Editing a minibinder against 5-hydroxyisourate hydrolase

The target was 5-hydroxyisourate hydrolase from Bacillaceae: MQQVTKVRSKIRRKRQLQQNQWGGLSTHVLDEVKGKPAPNVKVKVYRVNEEGKMKYLHTAKTDKEGRVGSLLTPKEMKEGTYEIHFFIGDYFDKQGTKGADEFLDEVPLRFKVTDSKQHYHVPIVAAPGGYSTYHGS

The starting minibinder was: GEEVLDVDMFFKGKFVPSRVVIKREGDRYILTMTSRLERSMGGFVKENLKELQKRFKNVMRFIAFDFGIEPRNIEARAEIVIE

Predicted starting complex, target first:
Amino acid sequence: MQQVTKVRSKIRRKRQLQQNQWGGLSTHVLDEVKGKPAPNVKVKVYRVNEEGKMKYLHTAKTDKEGRVGSLLTPKEMKEGTYEIHFFIGDYFDKQGTKGADEFLDEVPLRFKVTDSKQHYHVPIVAAPGGYSTYHGS
Amino acid sequence: GEEVLDVDMFFKGKFVPSRVVIKREGDRYILTMTSRLERSMGGFVKENLKELQKRFKNVMRFIAFDFGIEPRNIEARAEIVIE
């Protein structure tokens, strides 16, 4: 059974930090078991309409540092509700991690974009049995 | 100034909400992660304290990595408050 987490987040450019991103949607995935970024994690992005129906938008895989810098480009960003699906079970199964097939499979994170000109960053820290996400306040 | 992040942690079927405050002090960054939990969570926390501490540390290290902060330049602090 998959656990659905709905997150309202807006991630802005951080002052005095080394991250400099302009518009669009990005993510970052950590393998909590290894304590390292998780490369080659499949992620899918959907837009969710007012009735809760999902429209597929994009599929990507995380790079060597566990990142997808441009899940959606700034031009593609619109106000609305989105959902990122992280294929965590598949990743841990391929890693040979114990517990990979027992609980988490596809982890959805639903969030709202209220300003399409802002950059949104929706990261996940994942293990076979649990996950964390964070966003700016 | 400070950066404030809200963290949603799901672990053993429980929701463990937390807040991380990132504060720059000179060449170092202080990350303080605080989780304020209902009194009914006291038993869960007691039974899982070691694992929760490990997961809090992991989240803070990853936040630092995500923000491009070298691990040697951070100081991580965590607290759980049962209310």
């Amino acid at each position: 059974m998959q656990q659905v987490t709905k997150v309202r987040s807006k991630i802005r450019r951080k002052r005095q930090l080394q991250q400099n991103q302009w518009g669009g949607l990005s993510t970052h995935v950590l393998d909590e078991v290894k304590g390292k970024p998780a490369p080659n994690v499949k992620v899918k992005v959907y837009r969710v309409n007012e009735e809760g129906k999902m429209k597929y938008l994009h599929t990507a895989k995380t790079d060597k540092e566990g990142r997808v810098g441009s899940l959606l480009t700034p031009k593609e960003m619109k106000e609305g509700t989105y959902e990122i699906h992280f294929f965590i079970g598949d990743y841990f199964d391929k890693q040979g991690t114990k517990g990979a097939d027992e609980f988490l499979d596809e982890v959805p994170l639903r969030f709202k974009v209220t300003d399409s000109k802002q950059h949104y960053h929706v990261p996940i820290v994942a293990a076979p049995g649990g996950y964390s996400t964070y966003h700016g306040s | 100034g400070e950066e404030v992040l809200d963290v949603d942690m799901f672990f053993k079927g429980k929701f463990v909400p937390s807040r991380v405050v990132i504060k720059r002090e000179g060449d170092r960054y202080i990350l303080t992660m605080t989780s304020r939990l209902e009194r009914s969570m006291g038993g869960f926390v007691k039974e899982n304290l070691k694992e929760l501490q490990k997961r809090f540390k992991n989240v803070m290290r990853f936040i630092a990595f995500d923000f491009g902060i070298e691990p040697r330049n951070i100081e991580a602090r965590a607290e759980i408050v049962i209310e």

All structures described here, and every gain, loss or lack of change in binding, were computed rather than measured.

The first candidate carried V4I and R19K, and its predicted binding was stronger than that of the starting design. On the binder's first strand, I4 kept valine's contact and backbone pairing with target S137 and added another hydrogen bond to it. Position 19 only grazed S137 as either arginine or lysine. The binder shifted, bringing its D6 against target H135 and its F10 against target F103. These contacts may explain the gain, although neither edit was tested alone. This candidate became the reference, the design on which further edits were made.

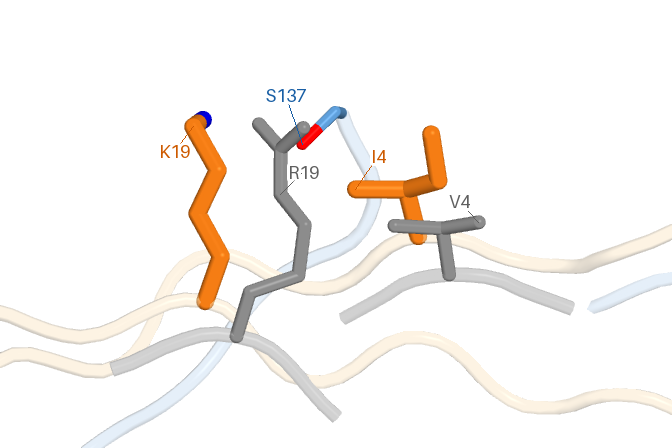
The V4I and R19K edits near target S137, with old side chains in gray, new ones in orange and target residues in blue. Only one of the repeated predictions is pictured each time, with dashes for its possible hydrogen bonds; the description keeps to bonds found in a majority of the models.

Adding F65R and E75R was predicted to diminish binding. In the binder's helix, R65 lay against target H28 and P37 as phenylalanine had, while position 75 made no lasting contact in either form. New contacts appeared elsewhere, so the loss had no obvious structural cause. A positive charge near target R67 may have been unfavorable. Both edits were dropped.

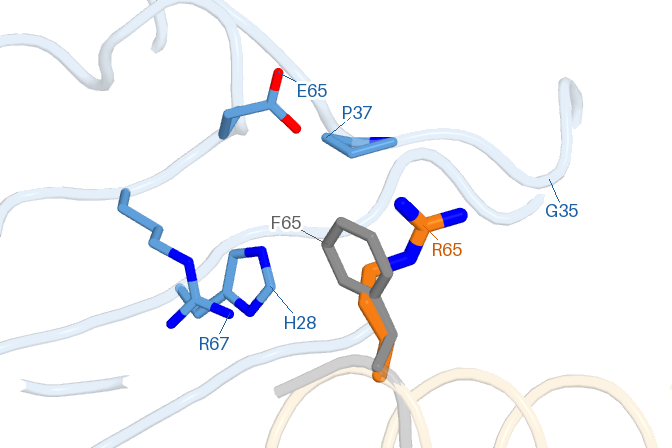
The F65R edit beside target H28, P37 and R67.

F11Y, on the first strand, was expected to hurt and was not kept. Both rings only brushed target G129 and G130. Tyrosine adds a hydroxyl that is costly to bury without a partner, but the contacts did not establish a cause.

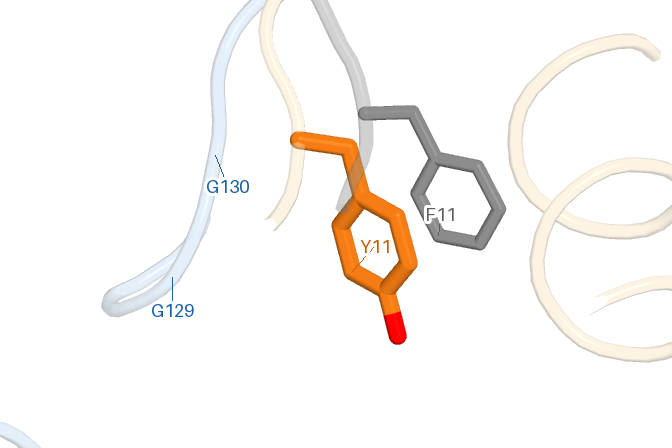
The F11Y edit near target G129 and G130.

With L5F and R55M, predicted binding was weaker, and the reference stood. Binder F5 retained leucine's contacts with target Y134 and H135 and also reached G136. M55 still touched target E32 but, being uncharged, could not form arginine's salt bridge. Binder F10 also left target F103. The missing charge pair was a plausible cause, though its effect could not be separated from that of L5F.

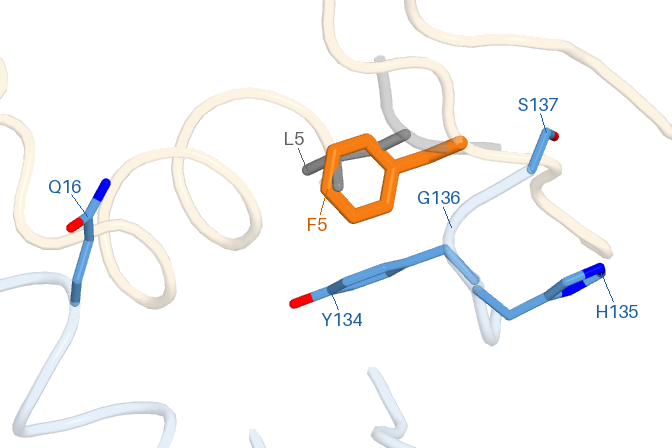
The L5F edit alongside target Y134, H135 and G136.

The pair Q53I and F65D was predicted to be deleterious and was discarded. Position 53 had no persistent partner on the target. Binder D65 formed a salt bridge with target R67 but gave up the ring's contacts with H28 and P37. Packing was also lost between binder F10 and target F103, and between binder D66 and target Y134. The new charge pair apparently did not repay these losses.

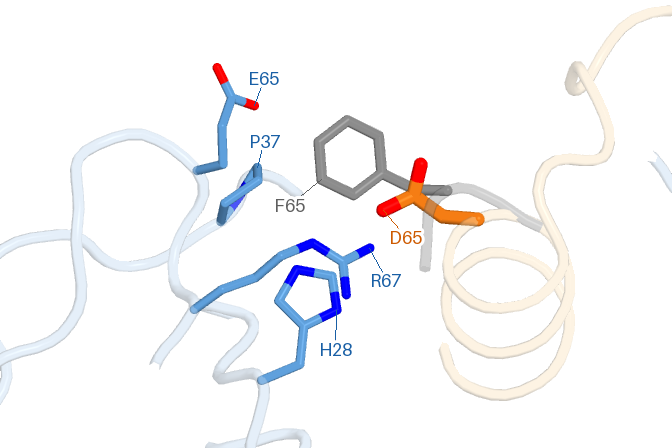
The F65D edit with target H28, P37 and R67.

D8H with Y29D was predicted to be neutral. Binder H8 preserved the backbone hydrogen bond to target T133, rested against that residue and added a hydrogen bond to H135. Position 29 stayed out of the interface. Added contacts need not bring a net gain, since polar groups must shed water to make them. The reference was retained.

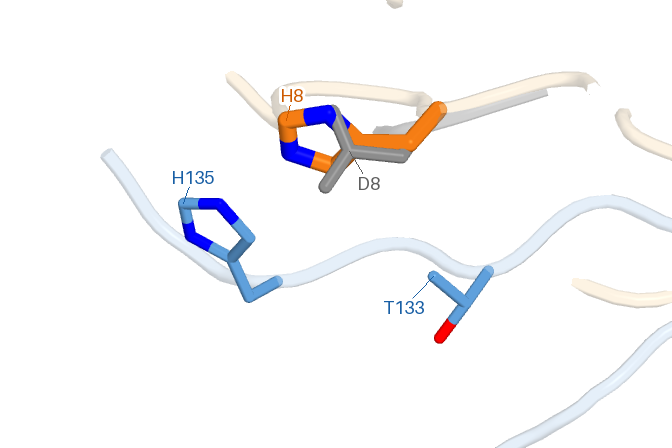
The D8H edit next to target T133 and H135.

A candidate bearing I63D and A78N was far inferior by the score and was rejected. It could not be placed on the target with confidence, so its contacts were unknown. In the reference, binder I63 lay against target Y134, whereas A78 had no steady contact. Putting a charge at a hydrophobic contact was probably costly, although A78N might also have disturbed the binder's fold.

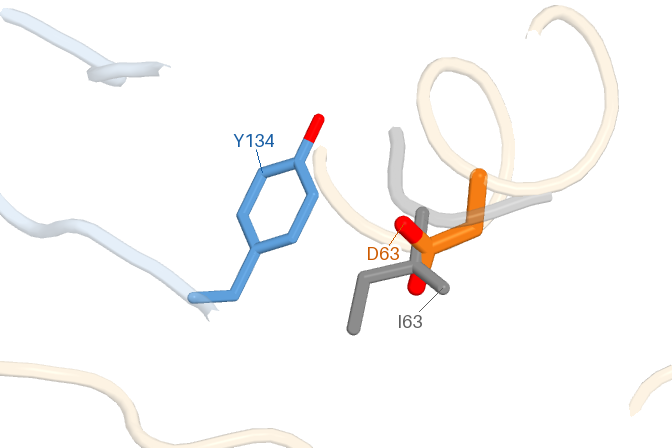
The I63D edit shown with target Y134.

V7A and D27S together were predicted to diminish binding. Binder V7 had nestled against target Y134, but the shorter alanine scarcely reached it or T133. Binder I4 and F10 also lost their packing against target S137 and F103, respectively. Because loop position 27 made no stable target contact, a loosened first strand was the likelier explanation. Neither edit was carried forward.

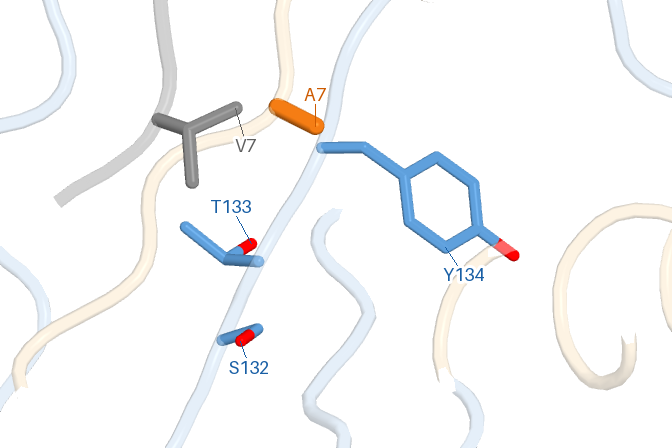
The V7A edit near target S132, T133 and Y134.

The single edit A76W gave weaker predicted binding and was set aside. Neither residue at this fourth-strand position engaged the target, yet the binder moved, and its R55 no longer packed against target E32. The bulky indole may have acted indirectly, by altering the binder's own packing.

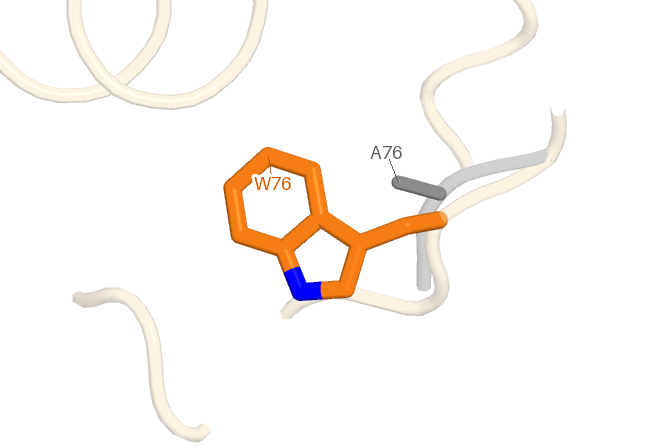
The A76W edit, with the old binder overlaid on the new pose and no target residue near enough to draw.

F65I was predicted to boost binding. The ring's contacts with target H28 and P37 disappeared, but the binder settled into a position where both I65 and D66 gained backbone hydrogen bonds to target R67. A compact, branched hydrophobic side chain may have let this part of the helix approach more favorably, without the charge of the arginine or aspartate tried earlier. Here the gain belonged to one edit, and the candidate became the reference.

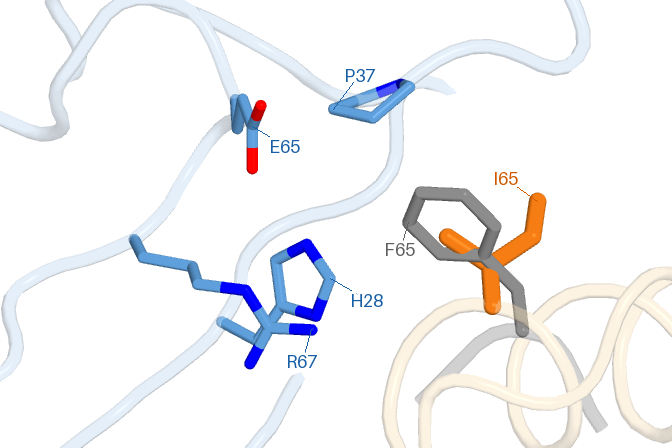
The F65I edit beside target H28, P37 and R67.

The combination of F10H and F62L was expected to help. Binder H10 kept the backbone pairing and packing with target Y131 but lost F103. In the helix, F62 had touched target H28, V29, L30, V125 and Y134. L62 kept L30 and V125 and exchanged the others for E32, G35 and K36. Binder I65 now reached target P37, while N58 lost its hydrogen bond to target E32. The smaller leucine may have seated the helix better, but the credit could not be divided. Both edits entered the reference.

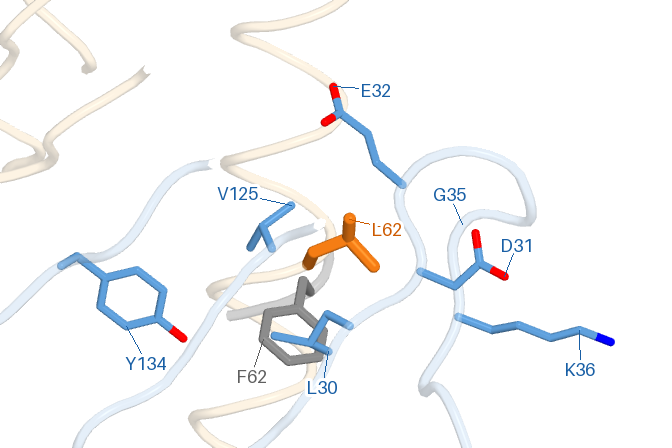
The F62L edit among target L30, E32, G35, K36 and V125.

Predicted binding was essentially unchanged by I74V. This fourth-strand position lay outside the interface, consistent with tolerance for losing a methyl group. A backbone hydrogen bond gained between binder I4 and target S137 brought no evident advantage, and the edit was not adopted.

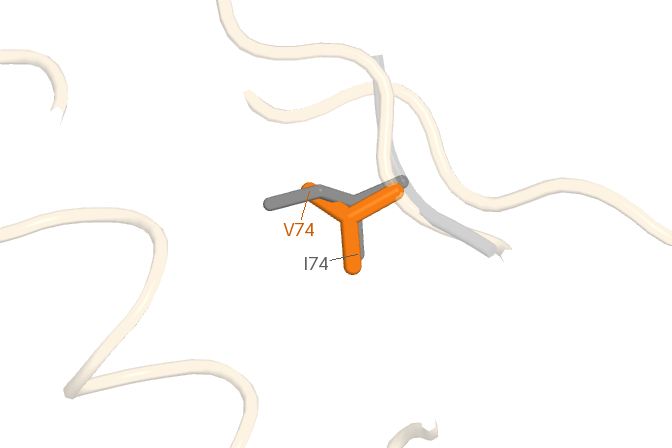
The I74V edit, with the old binder superimposed on the new pose and no target residue within drawing range.

M9K with I65L was predicted to be strongly deleterious. Binder M9 had only skimmed target Y131 and S132, whereas K9 formed a salt bridge with E32 and a hydrogen bond with S132. Meanwhile, the packing of binder I65 against target L30 and P37 gave way to glancing contacts from leucine. These isomers branch at different carbons, so shape may have mattered, as may the cost of partly burying lysine's charge. The reference kept M9 and I65.

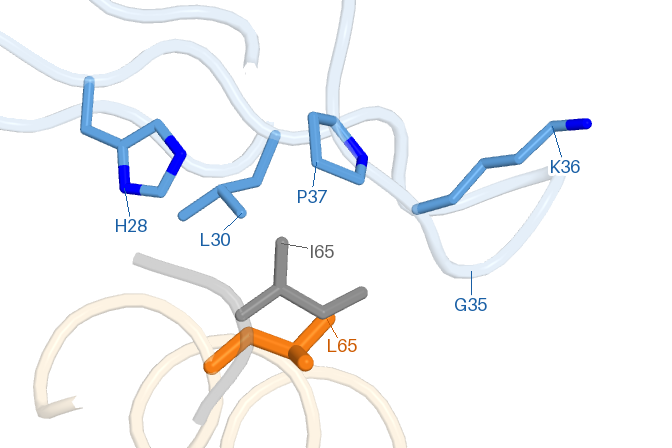
The I65L edit near target L30, G35, K36 and P37.

D66E made predicted binding much weaker and was rejected. Binder D66 had formed hydrogen bonds with target H28, H121 and Y134, plus a salt bridge and a backbone hydrogen bond with R67. Glutamate kept the bonds to H121 and Y134 but lost the one to H28 and both links to R67. Binder L5 and I65 also slipped off target Y134 and P37, respectively. Since the charge was unchanged, the extra methylene most likely put the carboxylate out of register with this polar cluster.

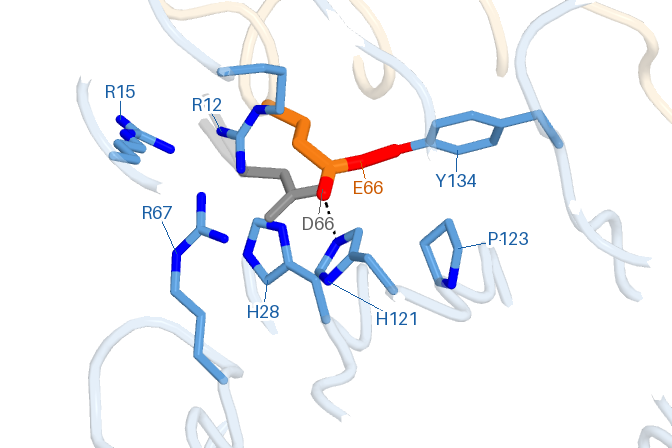
The D66E edit among target H28, R67, H121 and Y134.

The V81I candidate was level with the reference by the score and did not replace it. Neither side chain at this fourth-strand position made a lasting target contact, and the binder stayed in place.

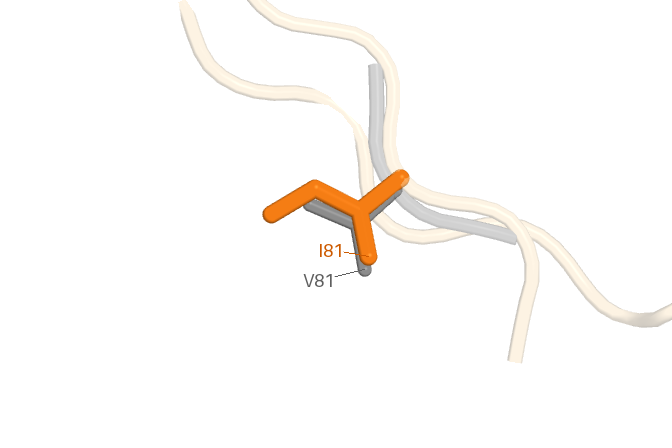
The V81I edit, with the old binder laid over the new pose and no target residue close enough to show.

R36A and N58W were expected to hurt considerably and were not retained. Binder W58 kept asparagine's contact with target E32 and extended to G35, while L5 lost its packing against target H135. Position 36 did not engage the target before or after. These modest changes did not explain so large a decline. Tryptophan may have suited the polar surroundings poorly, or R36 may have supported the binder's fold.

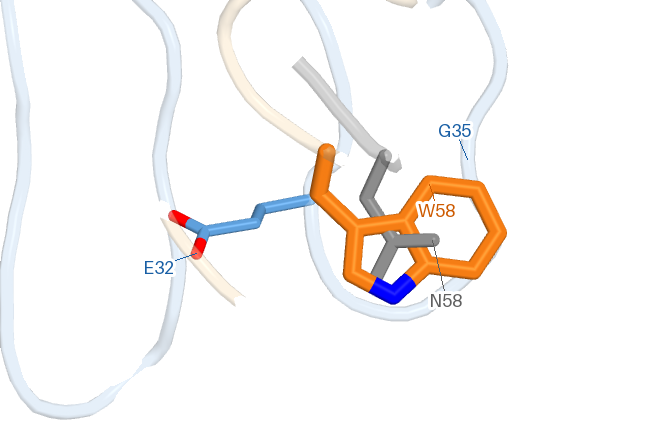
The N58W edit beside target E32 and G35.

V59W paired with I65T was predicted to diminish binding sharply. Binder W59 pressed against target V125, S132 and Y134, a surface that valine had hardly reached. T65, however, lost isoleucine's packing against target L30 and P37, and binder L5 and L62 parted from target H135 and V125, respectively. The indole may have wedged the helix away, or threonine, branched like isoleucine but smaller and polar, may have matched the hydrophobic patch poorly. The reference was unchanged.

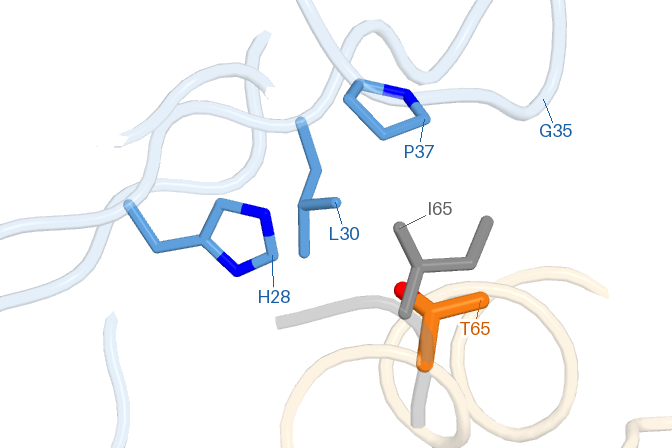
The I65T edit near target H28, L30, G35 and P37.

The best design overall carried V4I, F10H, R19K, F62L and F65I. Its predicted binding was far stronger than that of the starting design, and its interface was modelled with confidence. Its sequence was: GEEILDVDMHFKGKFVPSKVVIKREGDRYILTMTSRLERSMGGFVKENLKELQKRFKNVMRLIAIDFGIEPRNIEARAEIVIE

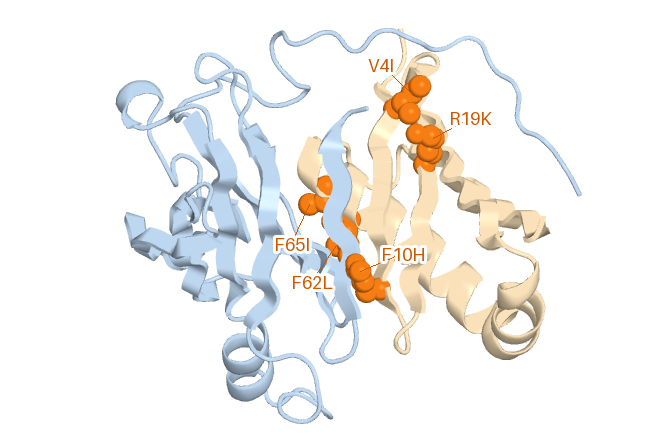
The final complex, with the target in pale blue, the binder in pale orange and side chains that differ from the start as orange spheres.

Taken together, the predictions favored a binder that held this target with a strand and a helix. Along the strand, binder positions 4, 6, 8 and 10 paired their backbones with target S137, H135, T133 and Y131, and this pairing survived side-chain changes at 4, 8 and 10. Hydrophobic L5 and V7, joined by I63 from the helix, covered target Y134.

On the helix, the clearest preferences came from single edits: a short aspartate at 66 for target H28, R67, H121 and Y134, and isoleucine over phenylalanine at 65, beside target L30 and P37. Paired edits gave more tentative support to leucine at 62 against target L30 and V125, and to arginine at 55 and asparagine at 58 facing target E32.

The predictions disfavored glutamate at binder position 66, tyrosine at 11 and tryptophan at 76. With less certainty, they argued against shrinking V7, charging positions 9, 63 or 65, replacing I65 with leucine or threonine, and placing tryptophan at 58 or 59. They generally favored side chains that fitted while preserving neighboring interactions over those that merely added contacts of their own.